Engineer: The target is the Microcin J25-processing protein McjB C-terminal domain-containing protein, possibly just one domain of it: MTTEQVLAHRPSRLGRRLTVLAVVAFARVLAHRSPDLICRVLRRISRGARPATRQEAAAARRDTVANSAFCAGPVGCLPRSIATALLCRQRGAWPDWVAGVRRHPPFGAHAWVEVDGVAVDEPYPDGFHIPMLTVRSPSR

The starting binder is an antibody Fv: VH: QVQLVQSGAEVKKPGASVKVSCKAFGYTFTFYAIHWVRQAPGQGLEWVGWILIAVGYTNYAQKFQGRVTMTRDTSISTAYMELSRLRSDDTAVYYCARADFWYPSPGAMDYWGQGTMVTVSS VL: DIQMTQSPSSVSASVGDRVTIACRASQSISSYLNWYQQRPGKAPQLLIYAASNLHSGVPSRFSGSGSGTDFTLTINSLQPEDFATYYCQQQYSAPLTFGGGTKLEIK

Where do they meet?

Analyst: The antibody covers a target loop containing R103, P105, P106 and F107, nonpolar strand residues including V101, I130 and M132, and helix residues such as P35 and L78. Antibody residues always carry VH or VL here, and unprefixed residues are the target's. Numbering is sequential along each chain. All the structures and binding effects we discuss are computed, not measured.

Engineer: VH Y57, in CDR-H2, rests against R103 and I130. Is VH Y57W an upgrade?

Analyst: No, a large predicted downgrade. The variant cannot be placed reliably on the target, so contacts offer no explanation. The larger ring may simply not fit.

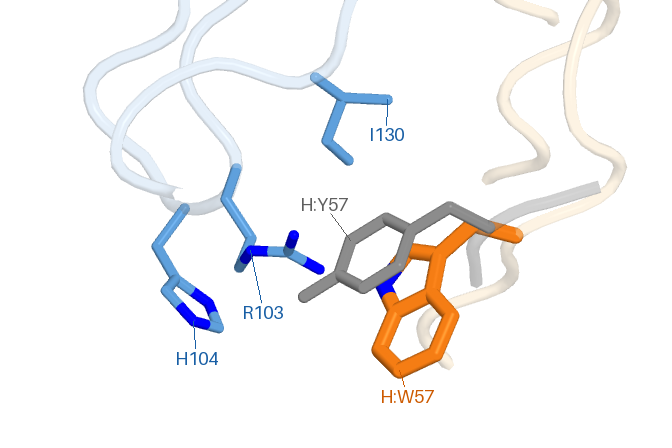
VH Y57W, with the old side chain gray, the new one orange, and target R103, H104 and I130 blue. Only one of the repeated predictions is pictured each time, with dashes for its possible hydrogen bonds; the text goes by what most predictions agree on, which may be fewer bonds.

Engineer: VH Y32 grazes P35 and M132, while VH W102, in CDR-H3, contacts P35, A99, A109 and L133. How does VH Y32F with VH W102M stack up against the starting design?

Analyst: Behind it in predicted binding. The phenylalanine only brushes M132, and the methionine touches P35, L78 and A99 but misses A109 and L133. A flexible chain may fill this hollow less well than tryptophan, though neither replacement is isolated.

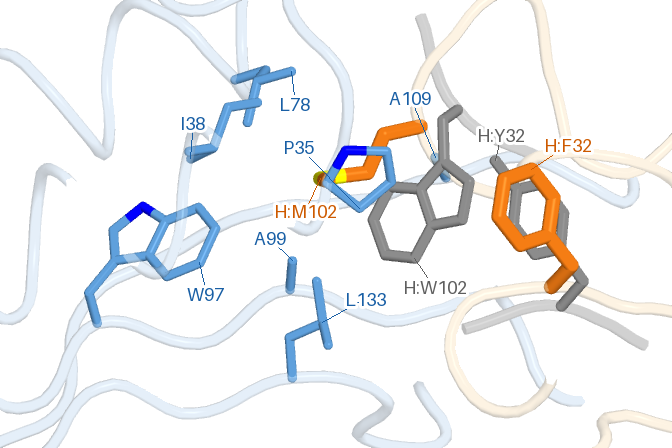
VH W102M and VH Y32F, with target P35, L78, A99 and L133.

Engineer: VH F101 lies against V101, F107 and G108, with a backbone hydrogen bond to A109. I'm deciding whether to order VH F101L. Does it bind better or worse?

Analyst: Neither, it's predicted to be about the same. Leucine keeps only V101, and the hydrogen bond from VH T28 to D36 also goes. The aromatic ring appears dispensable.

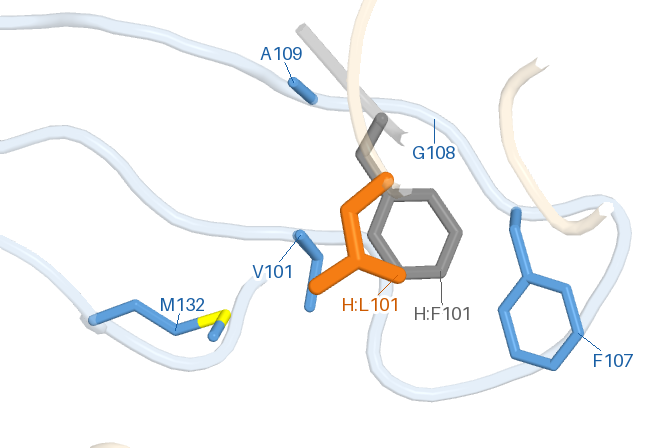
VH F101L beside target V101, F107, G108 and A109.

Engineer: Explain briefly how VH F101I, at that same spot, changes binding.

Analyst: It leaves modelled binding about as is. Isoleucine touches V101 and M132 and keeps the backbone bond to A109, suggesting that several nonpolar shapes serve here. The starting design remains the current lead.

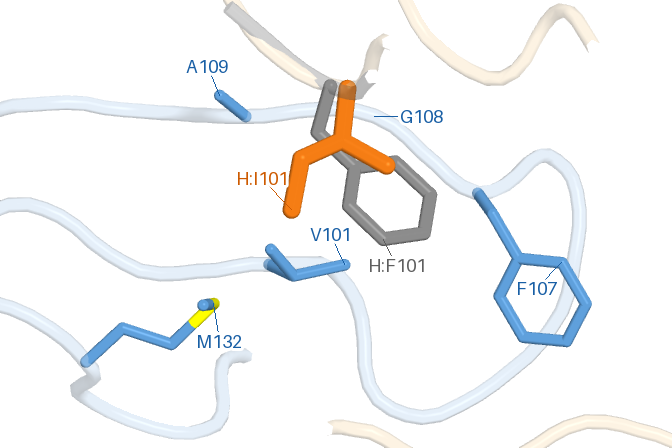
VH F101I beside target V101, A109 and M132.

Engineer: VH F31 touches P35, D36 and L133, VH W50 and VL L96 meet F107, and VH Y57 meets R103 and I130. Is binding diminished with VH F31Y, VH W50L, VH Y57E and VL L96W together?

Analyst: Yes, diminished in the prediction. VH Y31 adds a hydrogen bond to R43, VH E57 forms a salt bridge with R103, and VL W96 keeps F107. But VH L50 hardly reaches F107, and VH E57 gives up I130. The new polar bonds may not repay the lost nonpolar packing.

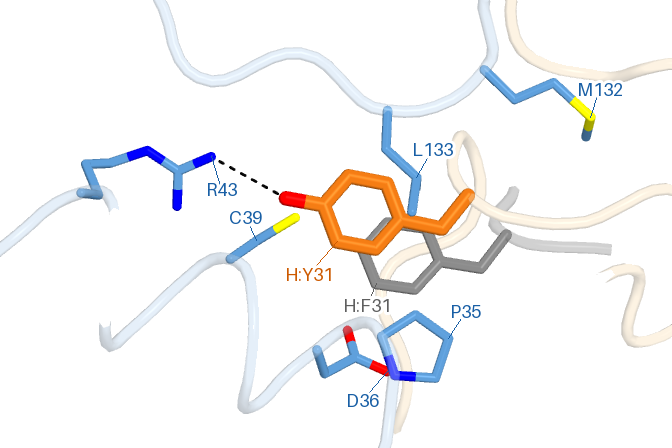
VH F31Y among target P35, D36, C39, R43 and L133.

Engineer: VH F29, in CDR-H1, has no stable contact, and VH Y103 touches A31, H32, F70 and L78. Up, down or flat: how does VH F29S with VH Y103F affect binding?

Analyst: Up, by a large predicted margin, and this becomes the current lead. VH S29 makes a backbone hydrogen bond to D36, VH F103 moves to V75, and VH F31 gains A99, G100 and V101. Shedding a bulky ring and a hydroxyl may let both loops settle differently, but the credit cannot be divided.

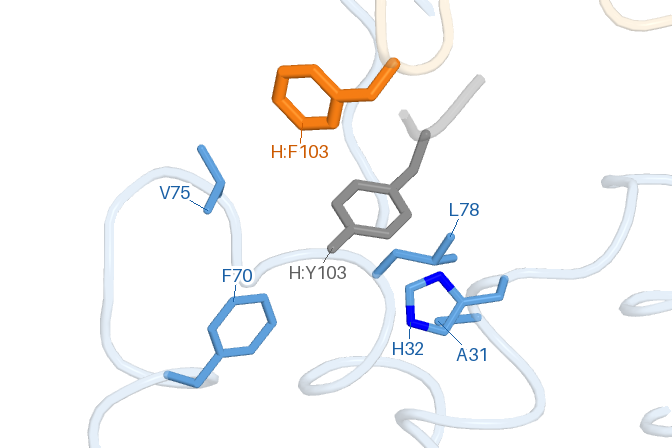
VH Y103F with target A31, H32, F70, V75 and L78.

Engineer: VL A94, in CDR-L3, sits against P105. Is VL A94P an upgrade?

Analyst: No, a predicted downgrade. Proline still touches P105, while VH contacts shift, with both gains and losses. Its rigid backbone may disturb the fit, though the contacts don't settle the cause.

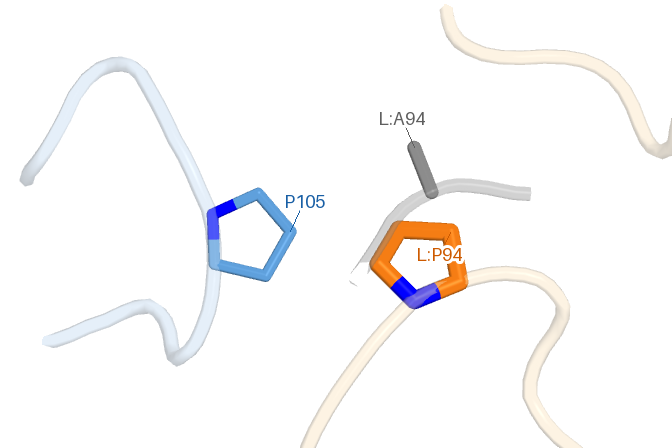
VL A94P next to target P105.

Engineer: VH F101 now touches V101, F107 and A109, still with its backbone bond. How does VH F101L stack up against the current lead in this setting?

Analyst: Ahead of it in the prediction, so it is carried forward. Leucine loses the bond but contacts V101, F107 and M132, while VH W102 gains P35 and I38 and VH Y57 regains R103. Since it is neutral in the starting design, its benefit probably depends on the reseated loops.

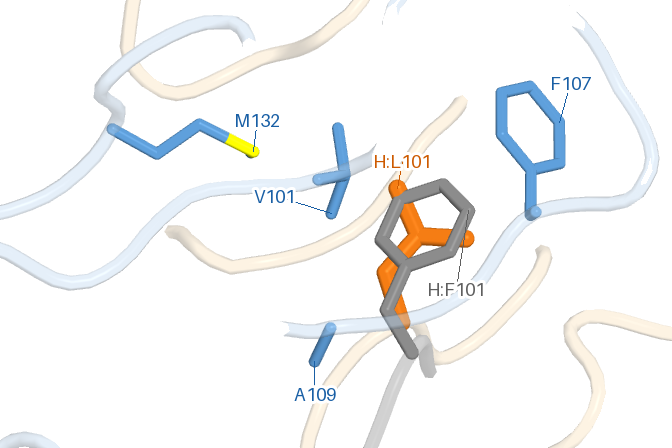
VH F101L with target V101, F107, A109 and M132.

Engineer: VH A54 touches M132, and VL L96 only skims P105. If I order VH A54V with VL L96V, should I expect better or worse binding?

Analyst: Worse; predicted binding drops. VH V54 keeps M132, but VH L101 loses it, and VL V96 has no lasting contact. Crowding near M132 or the shorter VL side chain could be responsible.

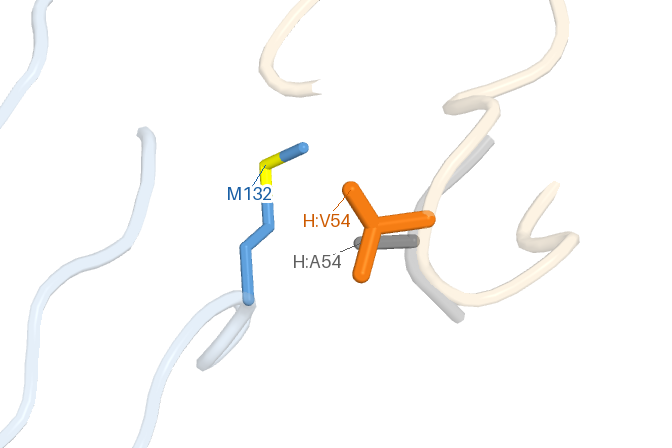
VH A54V next to target M132.

Engineer: Back to VL A94 and its contact with P105. What does VL A94Y do?

Analyst: It leaves computed binding much as it is, and is not kept. Tyrosine hydrogen-bonds to the R103 backbone and lies against H104, P105 and F107. Meanwhile VH L101 loses F107, which may offset those gains.

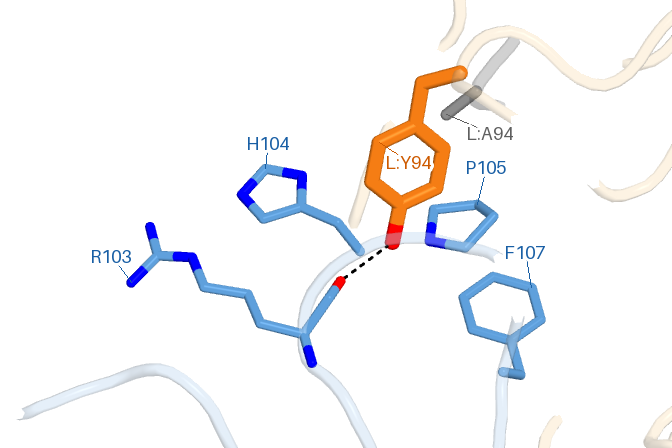
VL A94Y along target R103, H104, P105 and F107.

Engineer: VH W102 now nestles among P35, I38, L78 and A99. Is binding diminished with VH W102Y?

Analyst: Yes, the prediction has it diminished. Tyrosine retains only P35. This trial isolates the position, and suggests that tryptophan's broad double ring spans a nonpolar hollow that a single ring cannot.

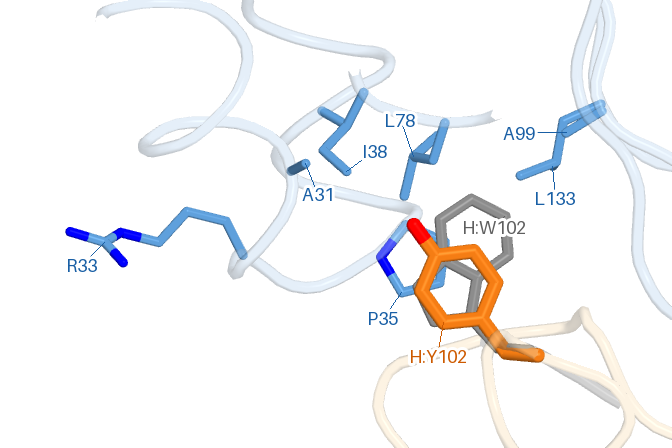
VH W102Y amid target P35, I38, L78 and A99.

Engineer: Next come VH W102F, VH F103K, VL S31N and VL A94Y. In the current lead, VH W102 fills that hollow, VH F103 touches C77, L78, A109, H110 and A111, VL S31 has no stable contact, and VL A94 meets P105. Up, down or flat?

Analyst: Down, and sharply, in the prediction. VH F102 keeps just P35 and L78, and neither VH K103 nor VL N31 engages the target. VL Y94 repeats its loop contacts and is neutral alone, so the likely cost is a smaller ring and a charge where two aromatics covered nonpolar surface.

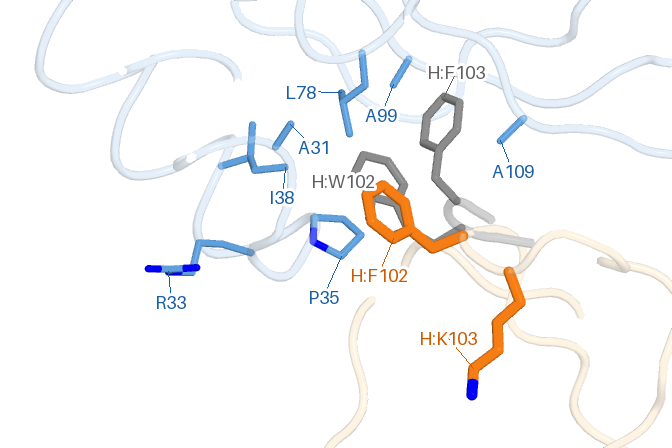
VH W102F and VH F103K, with target P35, I38, L78, A99 and A109.

Engineer: VH W50 lies against P105 and F107. Is VH W50M an upgrade?

Analyst: No, more of a predicted sidegrade, so tryptophan stays. Methionine holds F107 but not P105. Elsewhere, VH T30 gains a hydrogen bond to D36 while VH A54 and VH L101 lose M132, and these shifts may cancel out.

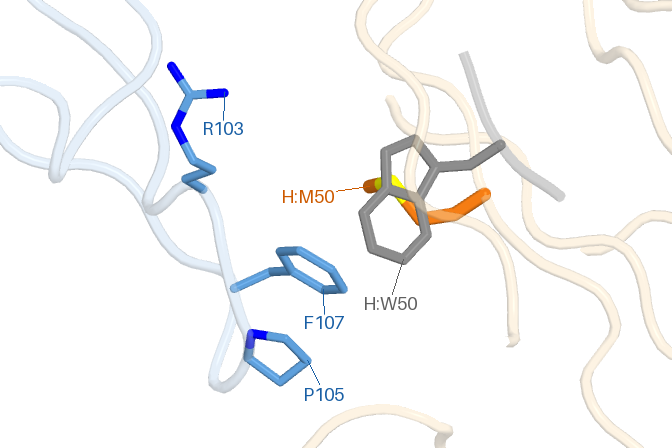
VH W50M near target R103, P105 and F107.

Engineer: VH S29 now touches P35, and VH F103 covers the patch around L78 and H110. How does VH S29F with VH F103G compare with the current lead?

Analyst: It falls behind in predicted binding. Neither new residue holds a contact, and VH F31 slips from A99, G100 and A109 back to P35 and D36. Glycine has no side chain to cover the patch, and the restored ring may also unseat CDR-H1.

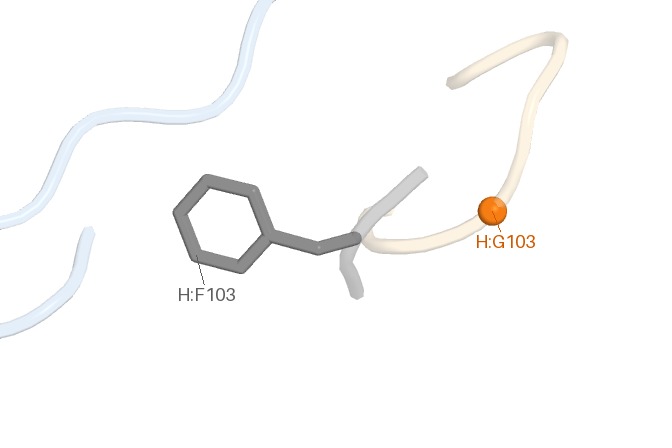
VH F103G, with the old binder laid onto the new pose and no target residue close enough to draw.

Engineer: VH V55 touches M132, VL A94 touches P105, and VH P104 and VH G107 make no steady contact. Before I order VH V55T, VH P104G, VH G107I and VL A94Y together, is that better or worse?

Analyst: Better; predicted binding improves, and all four enter the current lead. VH T55 reaches I130 as well as M132, VH I107 meets F107, and VH G104 stays out of contact. VL Y94 again bonds to the R103 backbone and covers H104, P105 and F107, while VH L101 again loses F107. The isoleucine may make up for that loss, but no variant tests it alone.

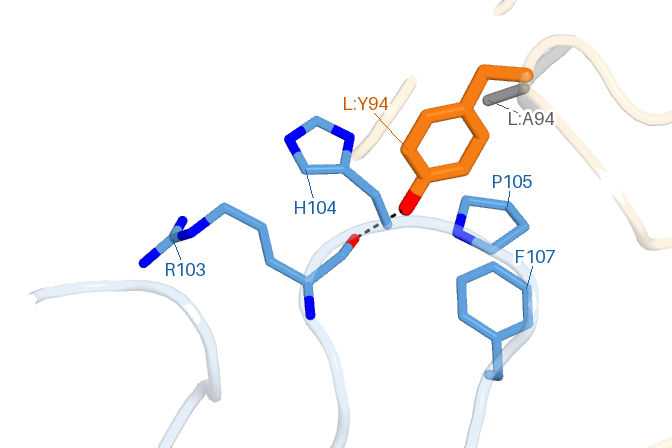
VL A94Y beside target R103, H104, P105 and F107.

Engineer: VH A33 has no stable contact, VH L101 touches V101 and M132, VH F103 covers its patch, and VL Y94 lines the target loop. Briefly, how do VH A33N, VH L101F, VH F103I and VL Y94D change binding?

Analyst: They erode predicted binding severely. VH N33 reaches F107, VH F101 recovers the backbone bond to A109, and VH I103 keeps the patch except A111. However, VL D94 merely brushes P105, and VH L52 loses I130 and M132. A short, charged aspartate probably suits that loop poorly, though any of the replacements could contribute.

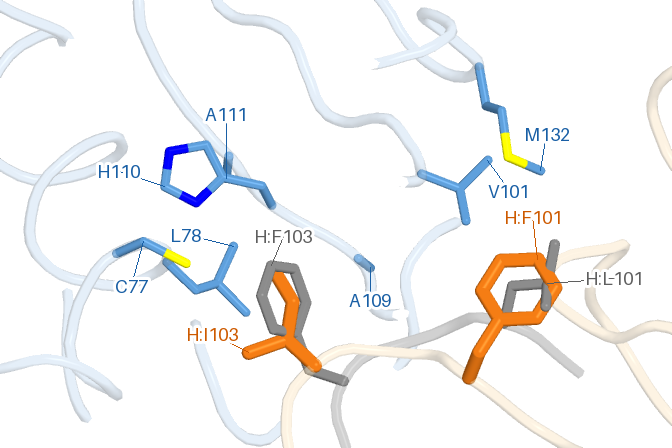
VH F103I and VH L101F, with target C77, L78, V101, A109, H110 and M132.

Engineer: Which design comes out best overall?

Analyst: The one carrying VH F29S, VH V55T, VH F101L, VH Y103F, VH P104G, VH G107I and VL A94Y. Its interface is confidently modelled, and it is predicted to bind far better than the start: VH: QVQLVQSGAEVKKPGASVKVSCKAFGYTSTFYAIHWVRQAPGQGLEWVGWILIATGYTNYAQKFQGRVTMTRDTSISTAYMELSRLRSDDTAVYYCARADLWFGSPIAMDYWGQGTMVTVSS VL: DIQMTQSPSSVSASVGDRVTIACRASQSISSYLNWYQQRPGKAPQLLIYAASNLHSGVPSRFSGSGSGTDFTLTINSLQPEDFATYYCQQQYSYPLTFGGGTKLEIK

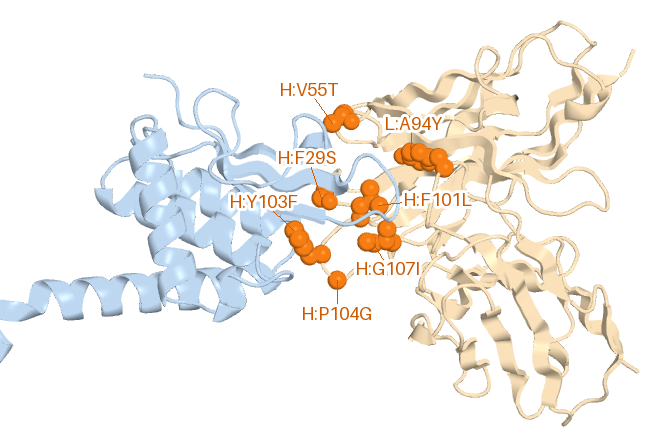
The final complex, with the target pale blue, the binder pale orange, and side chains that differ from the start as orange spheres.

Engineer: So what does this target want from a binder?

Analyst: The predictions favor broad nonpolar coverage. In CDR-H3, that means the large ring of VH W102 among P35, I38, L78 and A99, the aromatic VH F103 by C77 and H110, and the smaller VH L101 on V101 and M132. VH F31 and VH L52 cover the strands, with a small VH S29 by P35 and VH Y57 across R103 and I130. Around F107, they favor VH W50, where methionine is also tolerated, plus VH I107 and VL Y94, whose benefit appears only within a combined change.

They disfavor tryptophan in place of VH Y57, proline in place of VL A94, and a smaller residue in place of VH W102. Combinations that remove VH F103 or put charges on nonpolar patches also fare worse. An added hydrogen bond or salt bridge is no assurance of better predicted binding when packing is lost elsewhere.